Interviewer: The target is a DUF3297 family protein from an unclassified Undibacterium: MNDTTTPPNLPDRLSVDPRSPYHIAAVFEHEVGIKLNDKERLDVEEYCISEGWIKVAAGKAVDRKGKPLMIKVKGKVEAFYR

The starting nanobody, numbered sequentially along its chain, is: QVQLVESGGGLVQPGGRLRLSCAASGFISGVANMQWYRQSPGTERELVAAIRAEGGSTDYGDSVKGRFTISRDNAKTTVYLEMNSLKPEDTATYYCSARAFGRTYWGRGTQVTVSS

This is the structural model for those sequences.
Amino acid sequence: MNDTTTPPNLPDRLSVDPRSPYHIAAVFEHEVGIKLNDKERLDVEEYCISEGWIKVAAGKAVDRKGKPLMIKVKGKVEAFYR
Amino acid sequence: QVQLVESGGGLVQPGGRLRLSCAASGFISGVANMQWYRQSPGTERELVAAIRAEGGSTDYGDSVKGRFTISRDNAKTTVYLEMNSLKPEDTATYYCSARAFGRTYWGRGTQVTVSS
């Protein structure tokens, strides 16, 4: 059910992975945008504003369990609702 | 507003060829990772091909590898799926999709039917 109330404040750190401790389902009821160095990125899997990074999938690279490896890309991170 | 519009589907004989197009508009145009999925009645939607915005790397489902090629135009507003050596089991509705931080956007699909 879509809620017309004010969305929650965007957190300092947020992950799209529902199994992550940084996942907040209420935030994803809304459309969220992420900028890195003032340029929007759509390939973000997780961000942290205070530490200044985003995580993106590293192409086809996988870990020892066959899961996609993530890399951190450093920079000025901003999160916003559309 | 985001729109994904597929085209190029149709009826083709086994061994034939088709080229699907997906025109993307809205904030995802030119910057999103893009995918093709397909679904036959009574089955789950399956990944066919993917192309990344950064670096343009591609990936394919095992059943189409070597026969299908995903690509983008230079402006990155349109994504293509070149389908060669088509088989009856490729018959499905083909969907274009884009993912943007926790949300997935879907087109309405285009029908591909491969029939002898």
């Amino acid at each position: 059910m879509n809620d017309t109330t004010t969305p929650p404040n965007l957190p300092d750190r947020l992950s799209v992975d529902p199994r992550s401790p940084y996942h907040i389902a209420a935030v994803f009821e809304h459309e969220v945008g992420i900028k890195l160095n003032d340029k929007e990125r759509l390939d973000v899997e997780e961000y942290c504003i205070s530490e200044g990074w985003i995580k993106v999938a590293a192409g086809k690279a996988v870990d020892r369990k066959g899961k996609p490896l993530m890399i951190k890309v450093k920079g000025k991170v901003e999160a916003f609702y559309r | 507003q985001v729109q994904l519009v597929e085209s190029g589907g149709g009826l083709v004989q086994p061994g034939g060829r088709l080229r699907l197009s997906c025109a993307a508009s809205g904030f995802i145009s030119g910057v999103a990772n893009m995918q093709w999925y397909r679904q036959s009645p009574g089955t789950e939607r399956e990944l066919v091909a993917a192309i990344r915005a950064e670096g343009g790397s591609t990936d394919y489902g095992d059943s189409v590898k070597g026969r299908f090629t995903i690509s983008r135009d230079n402006a990155k507003t349109t994504v293509y799926l070149e389908m060669n050596s088509l088989k009856p089991e490729d018959t499905a509705t083909y969907y274009c999709s884009a993912r943007a931080f926790g949300r997935t956007y879907w087109g309405r699909g285009t029908q591909v039917t491969v029939s002898s």

Designer: Every structure and outcome here comes from computational prediction, not from measurement.

Interviewer: Round 1 changes the binder's V to I at position 31 in CDR1 and R to Y at position 52 in CDR2. What happens?

Designer: V31 rests on target L42, while R52 touches target G59 and hydrogen-bonds to the A57 backbone. The pair comes out ahead in the prediction and becomes the template for further mutations. I31 meets target K39 and R41, with backbone hydrogen bonds to L42 and D43, and Y52 lies along target A57, A58 and G59. Backbone pairing, ring packing or both could explain the gain.

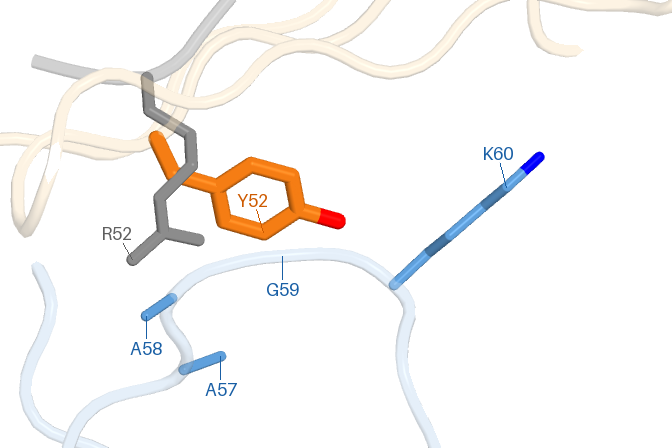
R to Y at position 52 beside target A57 to K60, with the old side chain gray, the new orange and target residues blue. Throughout, dashed lines are the polar contacts of just the one model drawn; a bond that most other predictions lack is treated as absent in the text.

Interviewer: What about F to M at position 101, in CDR3?

Designer: F101 sits in a hydrophobic patch of target L14, V16, F28, V32, I34, V44 and Y47. The mutation is predicted to be neutral, so the template stays. Methionine keeps only target V32, I34 and V44, which apparently suffices here.

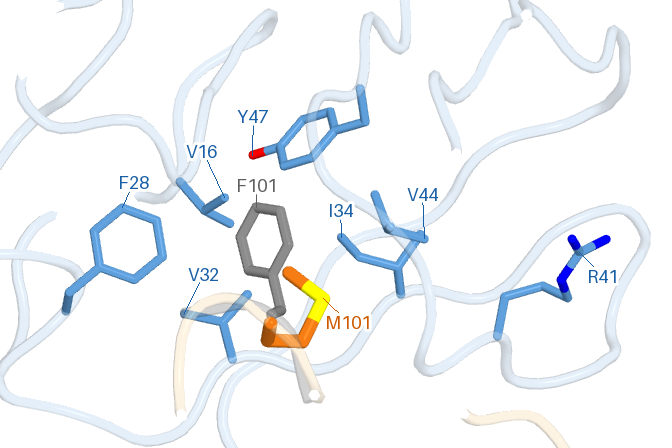
F to M at position 101, with target F28, V32, I34 and V44.

Interviewer: And G to R at position 30, in CDR1?

Designer: G30 only grazes target L42. This variant is predicted to bind more weakly. Arginine finds no steady partner, and binder I31 loses its backbone bond to target L42, so the loop may need glycine's flexibility.

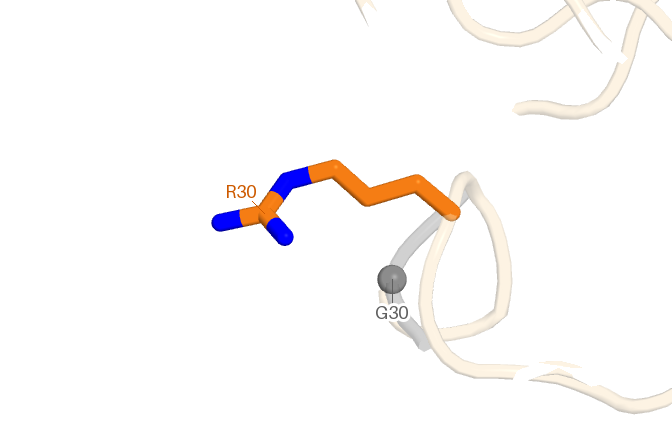
G to R at position 30, with the old binder laid onto the new pose and no target residue close enough to draw.

Interviewer: Round 4 pairs F to Q at position 27 with E to L at position 54.

Designer: F27 in CDR1 touches target E31 and R82. E54 in CDR2 forms a salt bridge with target R41 and contacts V56 and I71, near the like-charged D43. The pair falls far behind in the prediction, with no reliable placement. Losing either the ring or the salt bridge could be responsible.

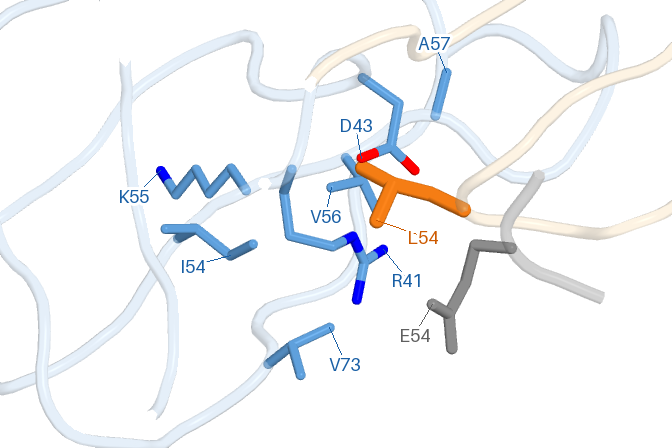
E to L at position 54, laid onto the earlier pose near target R41, D43 and V56.

Interviewer: How about F to Y at position 101 with G to F at position 102?

Designer: F101 occupies the hydrophobic patch, and G102 just brushes target V16. Together they are predicted to be beneficial, giving a new template. The pose shifts: F102 takes over the patch and also reaches target E45 and E46. Y101 now lies against target E31, V32, L42 and R82, pairing backbones with V32. Adjacent rings seem to cover more surface, though neither mutation is isolated.

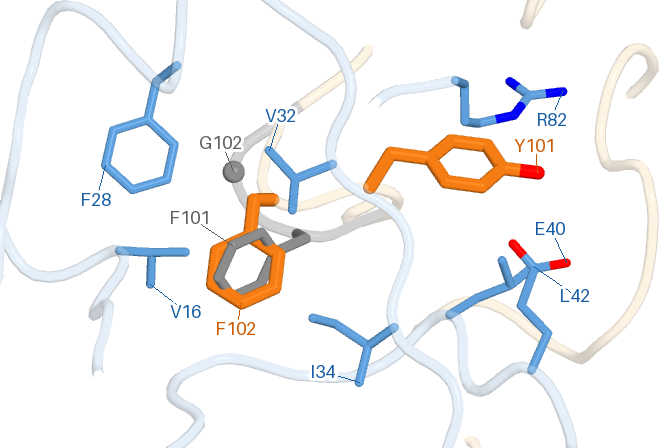
F to Y at position 101 and G to F at position 102, with target F28, V32, L42 and R82.

Interviewer: Round 6 makes I to L at position 31 and Y to K at position 105.

Designer: I31 now lightly touches target L42 and D43, and Y105 in CDR3 hydrogen-bonds to target E31. Predicted binding is far weaker. Lysine might seem suited to a glutamate, but without a dependable pose the cause stays unclear.

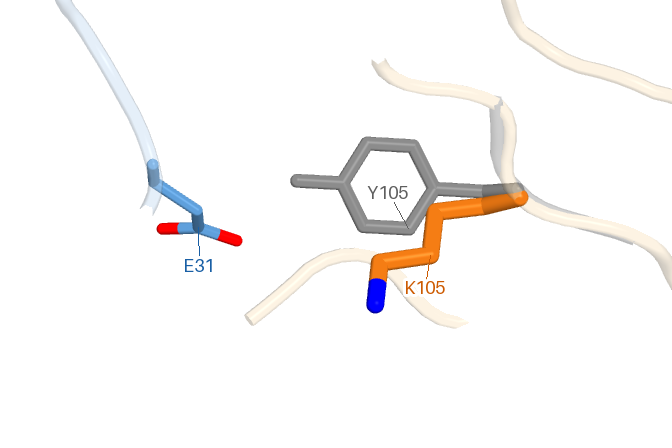
Y to K at position 105, laid onto the earlier pose beside target E31.

Interviewer: What does S to V at position 57 do?

Designer: This CDR2 serine hydrogen-bonds to the backbone of target A58. The prediction comes out level, leaving the template unchanged. Valine loses that bond and merely skims target G59, suggesting the bond contributes little.

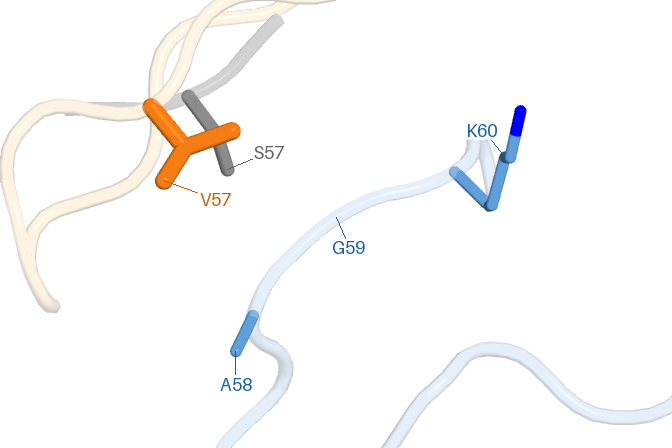
S to V at position 57, with target A58, G59 and K60.

Interviewer: And G to A at position 30 with E to R at position 54?

Designer: G30 grazes target L42, while E54 pairs with target R41. The combination is predicted to be strongly deleterious, and its placement is uncertain. Arginine may repel target R41 despite the nearby D43, and alanine may constrain CDR1.

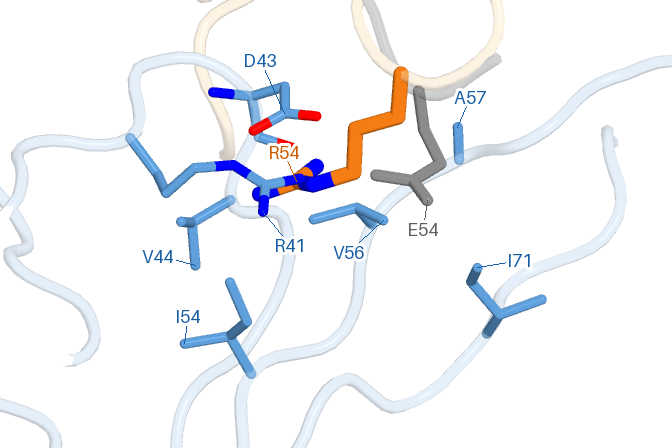
E to R at position 54, laid onto the earlier pose near target R41, D43 and I71.

Interviewer: Round 9 combines N to D at position 33 and Y to F at position 101.

Designer: N33 in CDR1 brushes target D43 and A57, while Y101 pairs backbones with target V32. This lands far behind in the prediction, without a trustworthy pose. A new negative charge near target D43 could hurt, as could removing tyrosine's hydroxyl.

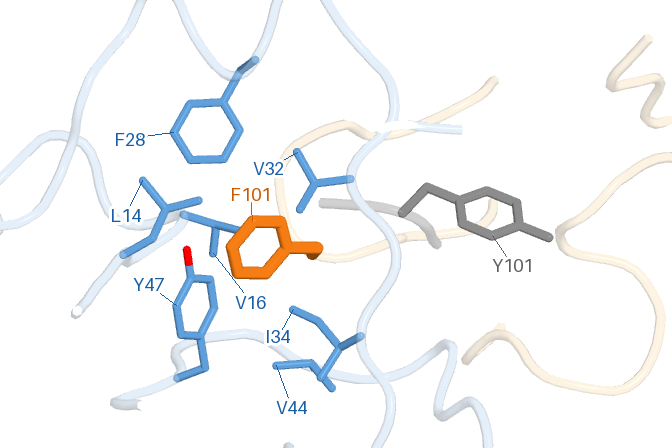
Y to F at position 101, laid onto the earlier pose among target V16, F28, V32 and I34.

Interviewer: What of Y to I at position 101 with R to Q at position 103?

Designer: Both CDR3 residues touch target E31, and Y101 also reaches target V32, L42 and R82. The variant is predicted to bind much more weakly. In a shifted pose, I101 contacts target V16, F28 and V32 without the backbone bond, and Q103 hardly reaches target E31. Either loss may matter.

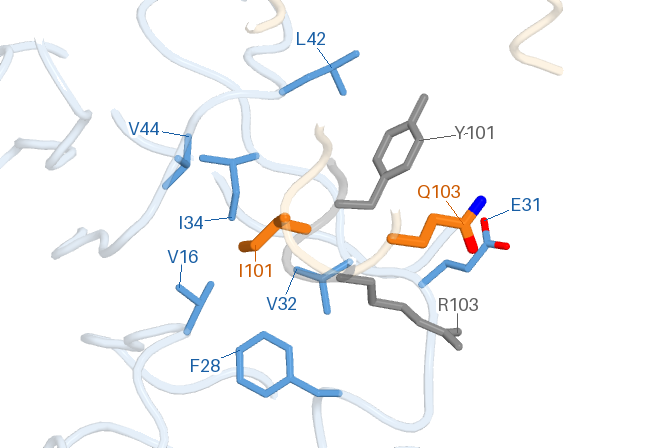
Y to I at position 101 and R to Q at position 103, with target V16, F28, E31 and V32.

Interviewer: Round 11 is E to D at position 54, alone.

Designer: E54 bridges to target R41 and leans on V56, A58 and I71. Shortening it is predicted to be strongly deleterious. Aspartate loses those contacts and only grazes target G59. Since the charge is unchanged, reach appears essential.

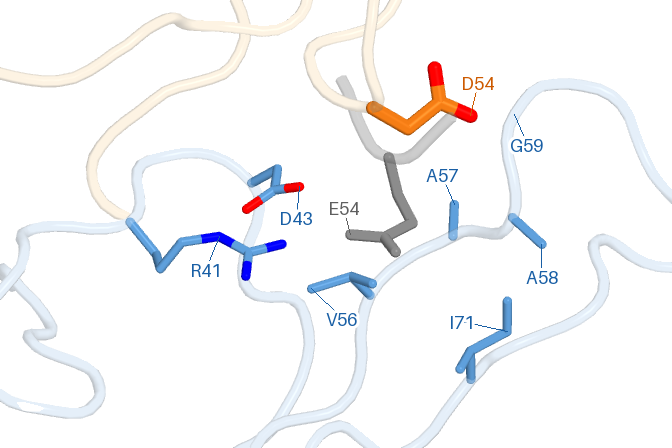
E to D at position 54, with target R41, V56, G59 and I71.

Interviewer: And Y to F at position 101 with F to M at position 102?

Designer: Y101 lies along target V32, and F102 fills the hydrophobic patch. The prediction puts this pair far behind. The pose shifts, returning F101 to the patch and leaving M102 only target V16 and F28. That probably undoes the arrangement gained in round 5.

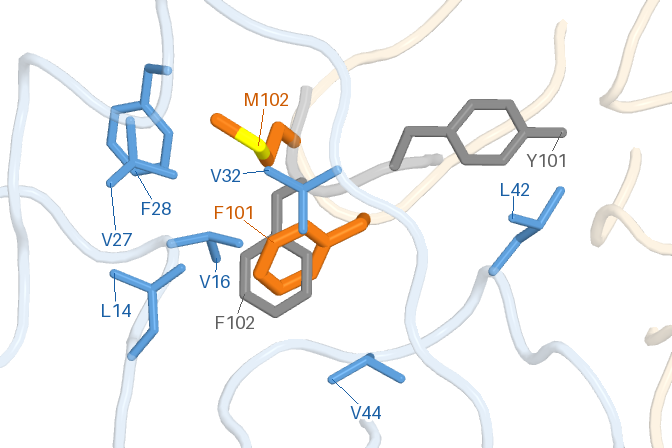
Y to F at position 101 and F to M at position 102, with target L14, V16, F28 and V32.

Interviewer: Round 13 joins N to Y at position 33 with Y to F at position 101.

Designer: N33 skims target D43 and A57, while Y101 contacts target E31, V32, L42 and R82. Modelled binding is much weaker, and no convincing pose emerges. Bulk at 33 may interfere, although the missing hydroxyl is a suspect shared with rounds 9 and 12.

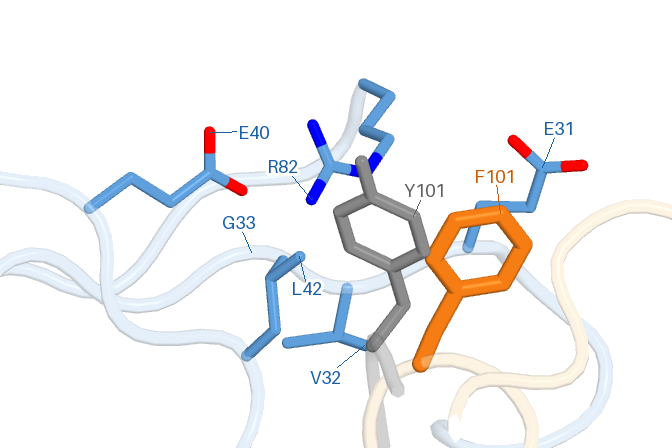
Y to F at position 101, with target E31, V32, L42 and R82.

Interviewer: What about R to K at position 99, in CDR3?

Designer: R99 forms a salt bridge with target E45. The variant is predicted to bind more tightly and becomes the template. Lysine only brushes target L42 and E45, while binder D59 gains a hydrogen bond to the backbone of target A61. The local contacts don't explain the gain; perhaps the binder settles better elsewhere.

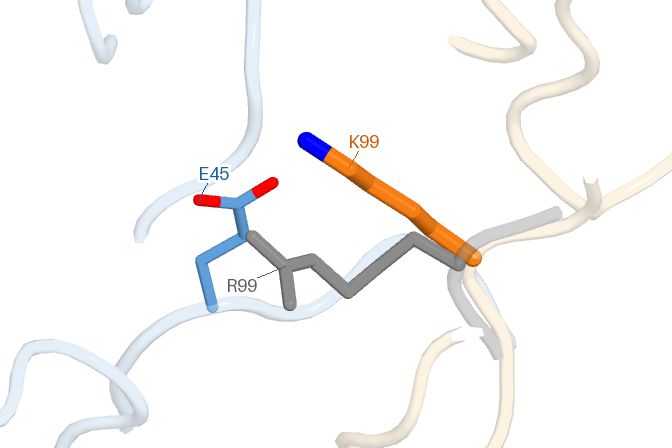
R to K at position 99, beside target E45.

Interviewer: Round 15 makes N to Q at position 33 and Y to M at position 101.

Designer: N33 lightly touches target D43, E45 and A57, and Y101 now also hydrogen-bonds to target R82. The pair comes out far behind in the prediction and cannot be placed reliably. Losing tyrosine's ring and hydroxyl may be why, but glutamine could contribute.

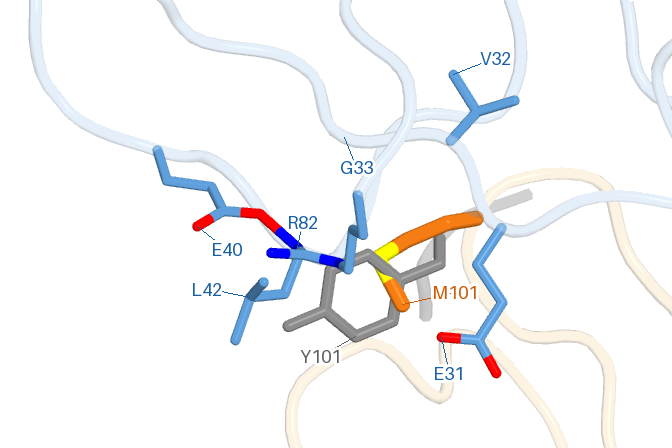
Y to M at position 101, with target E31, V32, L42 and R82.

Interviewer: And E to D at position 54 with F to S at position 102?

Designer: E54 holds target R41, and F102 fills the hydrophobic patch. These mutations are predicted to be strongly deleterious. The pose shifts, D54 sits near the like-charged target D43 without a salt bridge, and S102 retains only target F28. Aspartate was already very costly alone, so serine's share is unclear.

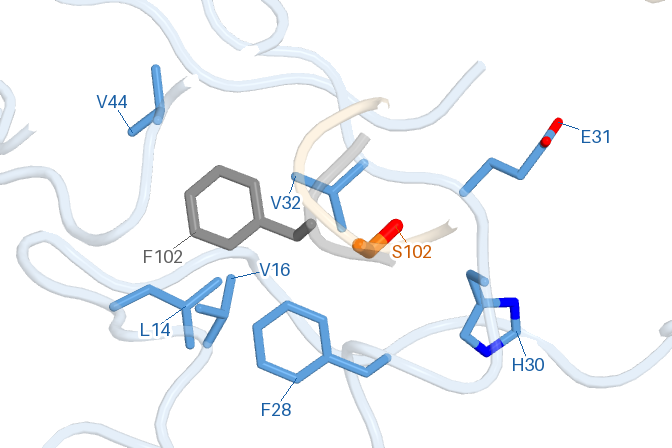
F to S at position 102, with target L14, V16, F28 and V32.

Interviewer: Which design is best overall?

Designer: The round 14 template: QVQLVESGGGLVQPGGRLRLSCAASGFISGIANMQWYRQSPGTERELVAAIYAEGGSTDYGDSVKGRFTISRDNAKTTVYLEMNSLKPEDTATYYCSAKAYFRTYWGRGTQVTVSS

It carries I31, Y52, K99, Y101 and F102, and comes out far ahead of the start in the prediction, with a moderately confident interface.

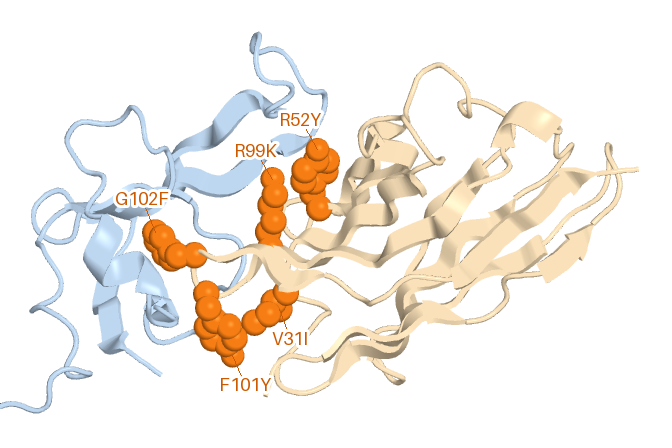
The final complex, with the target pale blue, the binder pale orange and side chains that differ from the start as orange spheres.

Interviewer: What does this target want from a binder?

Designer: The predictions favor adjacent aromatics in CDR3: F102 in the target's hydrophobic patch, and Y101 hydrogen-bonding to target R82 and the V32 backbone. In CDR2 they favor E54, long enough to reach target R41. They also favor, as a pair, Y52 across target A57, G59 and P68, and I31 pairing backbones with target L42. Lysine beats arginine at binder position 99, while 57 tolerates valine.

They argue against arginine at binder position 30 and against shortening E54. Every other replacement of E54, and every replacement of binder N33, Y101 or F102, also falls far behind, though always alongside another mutation.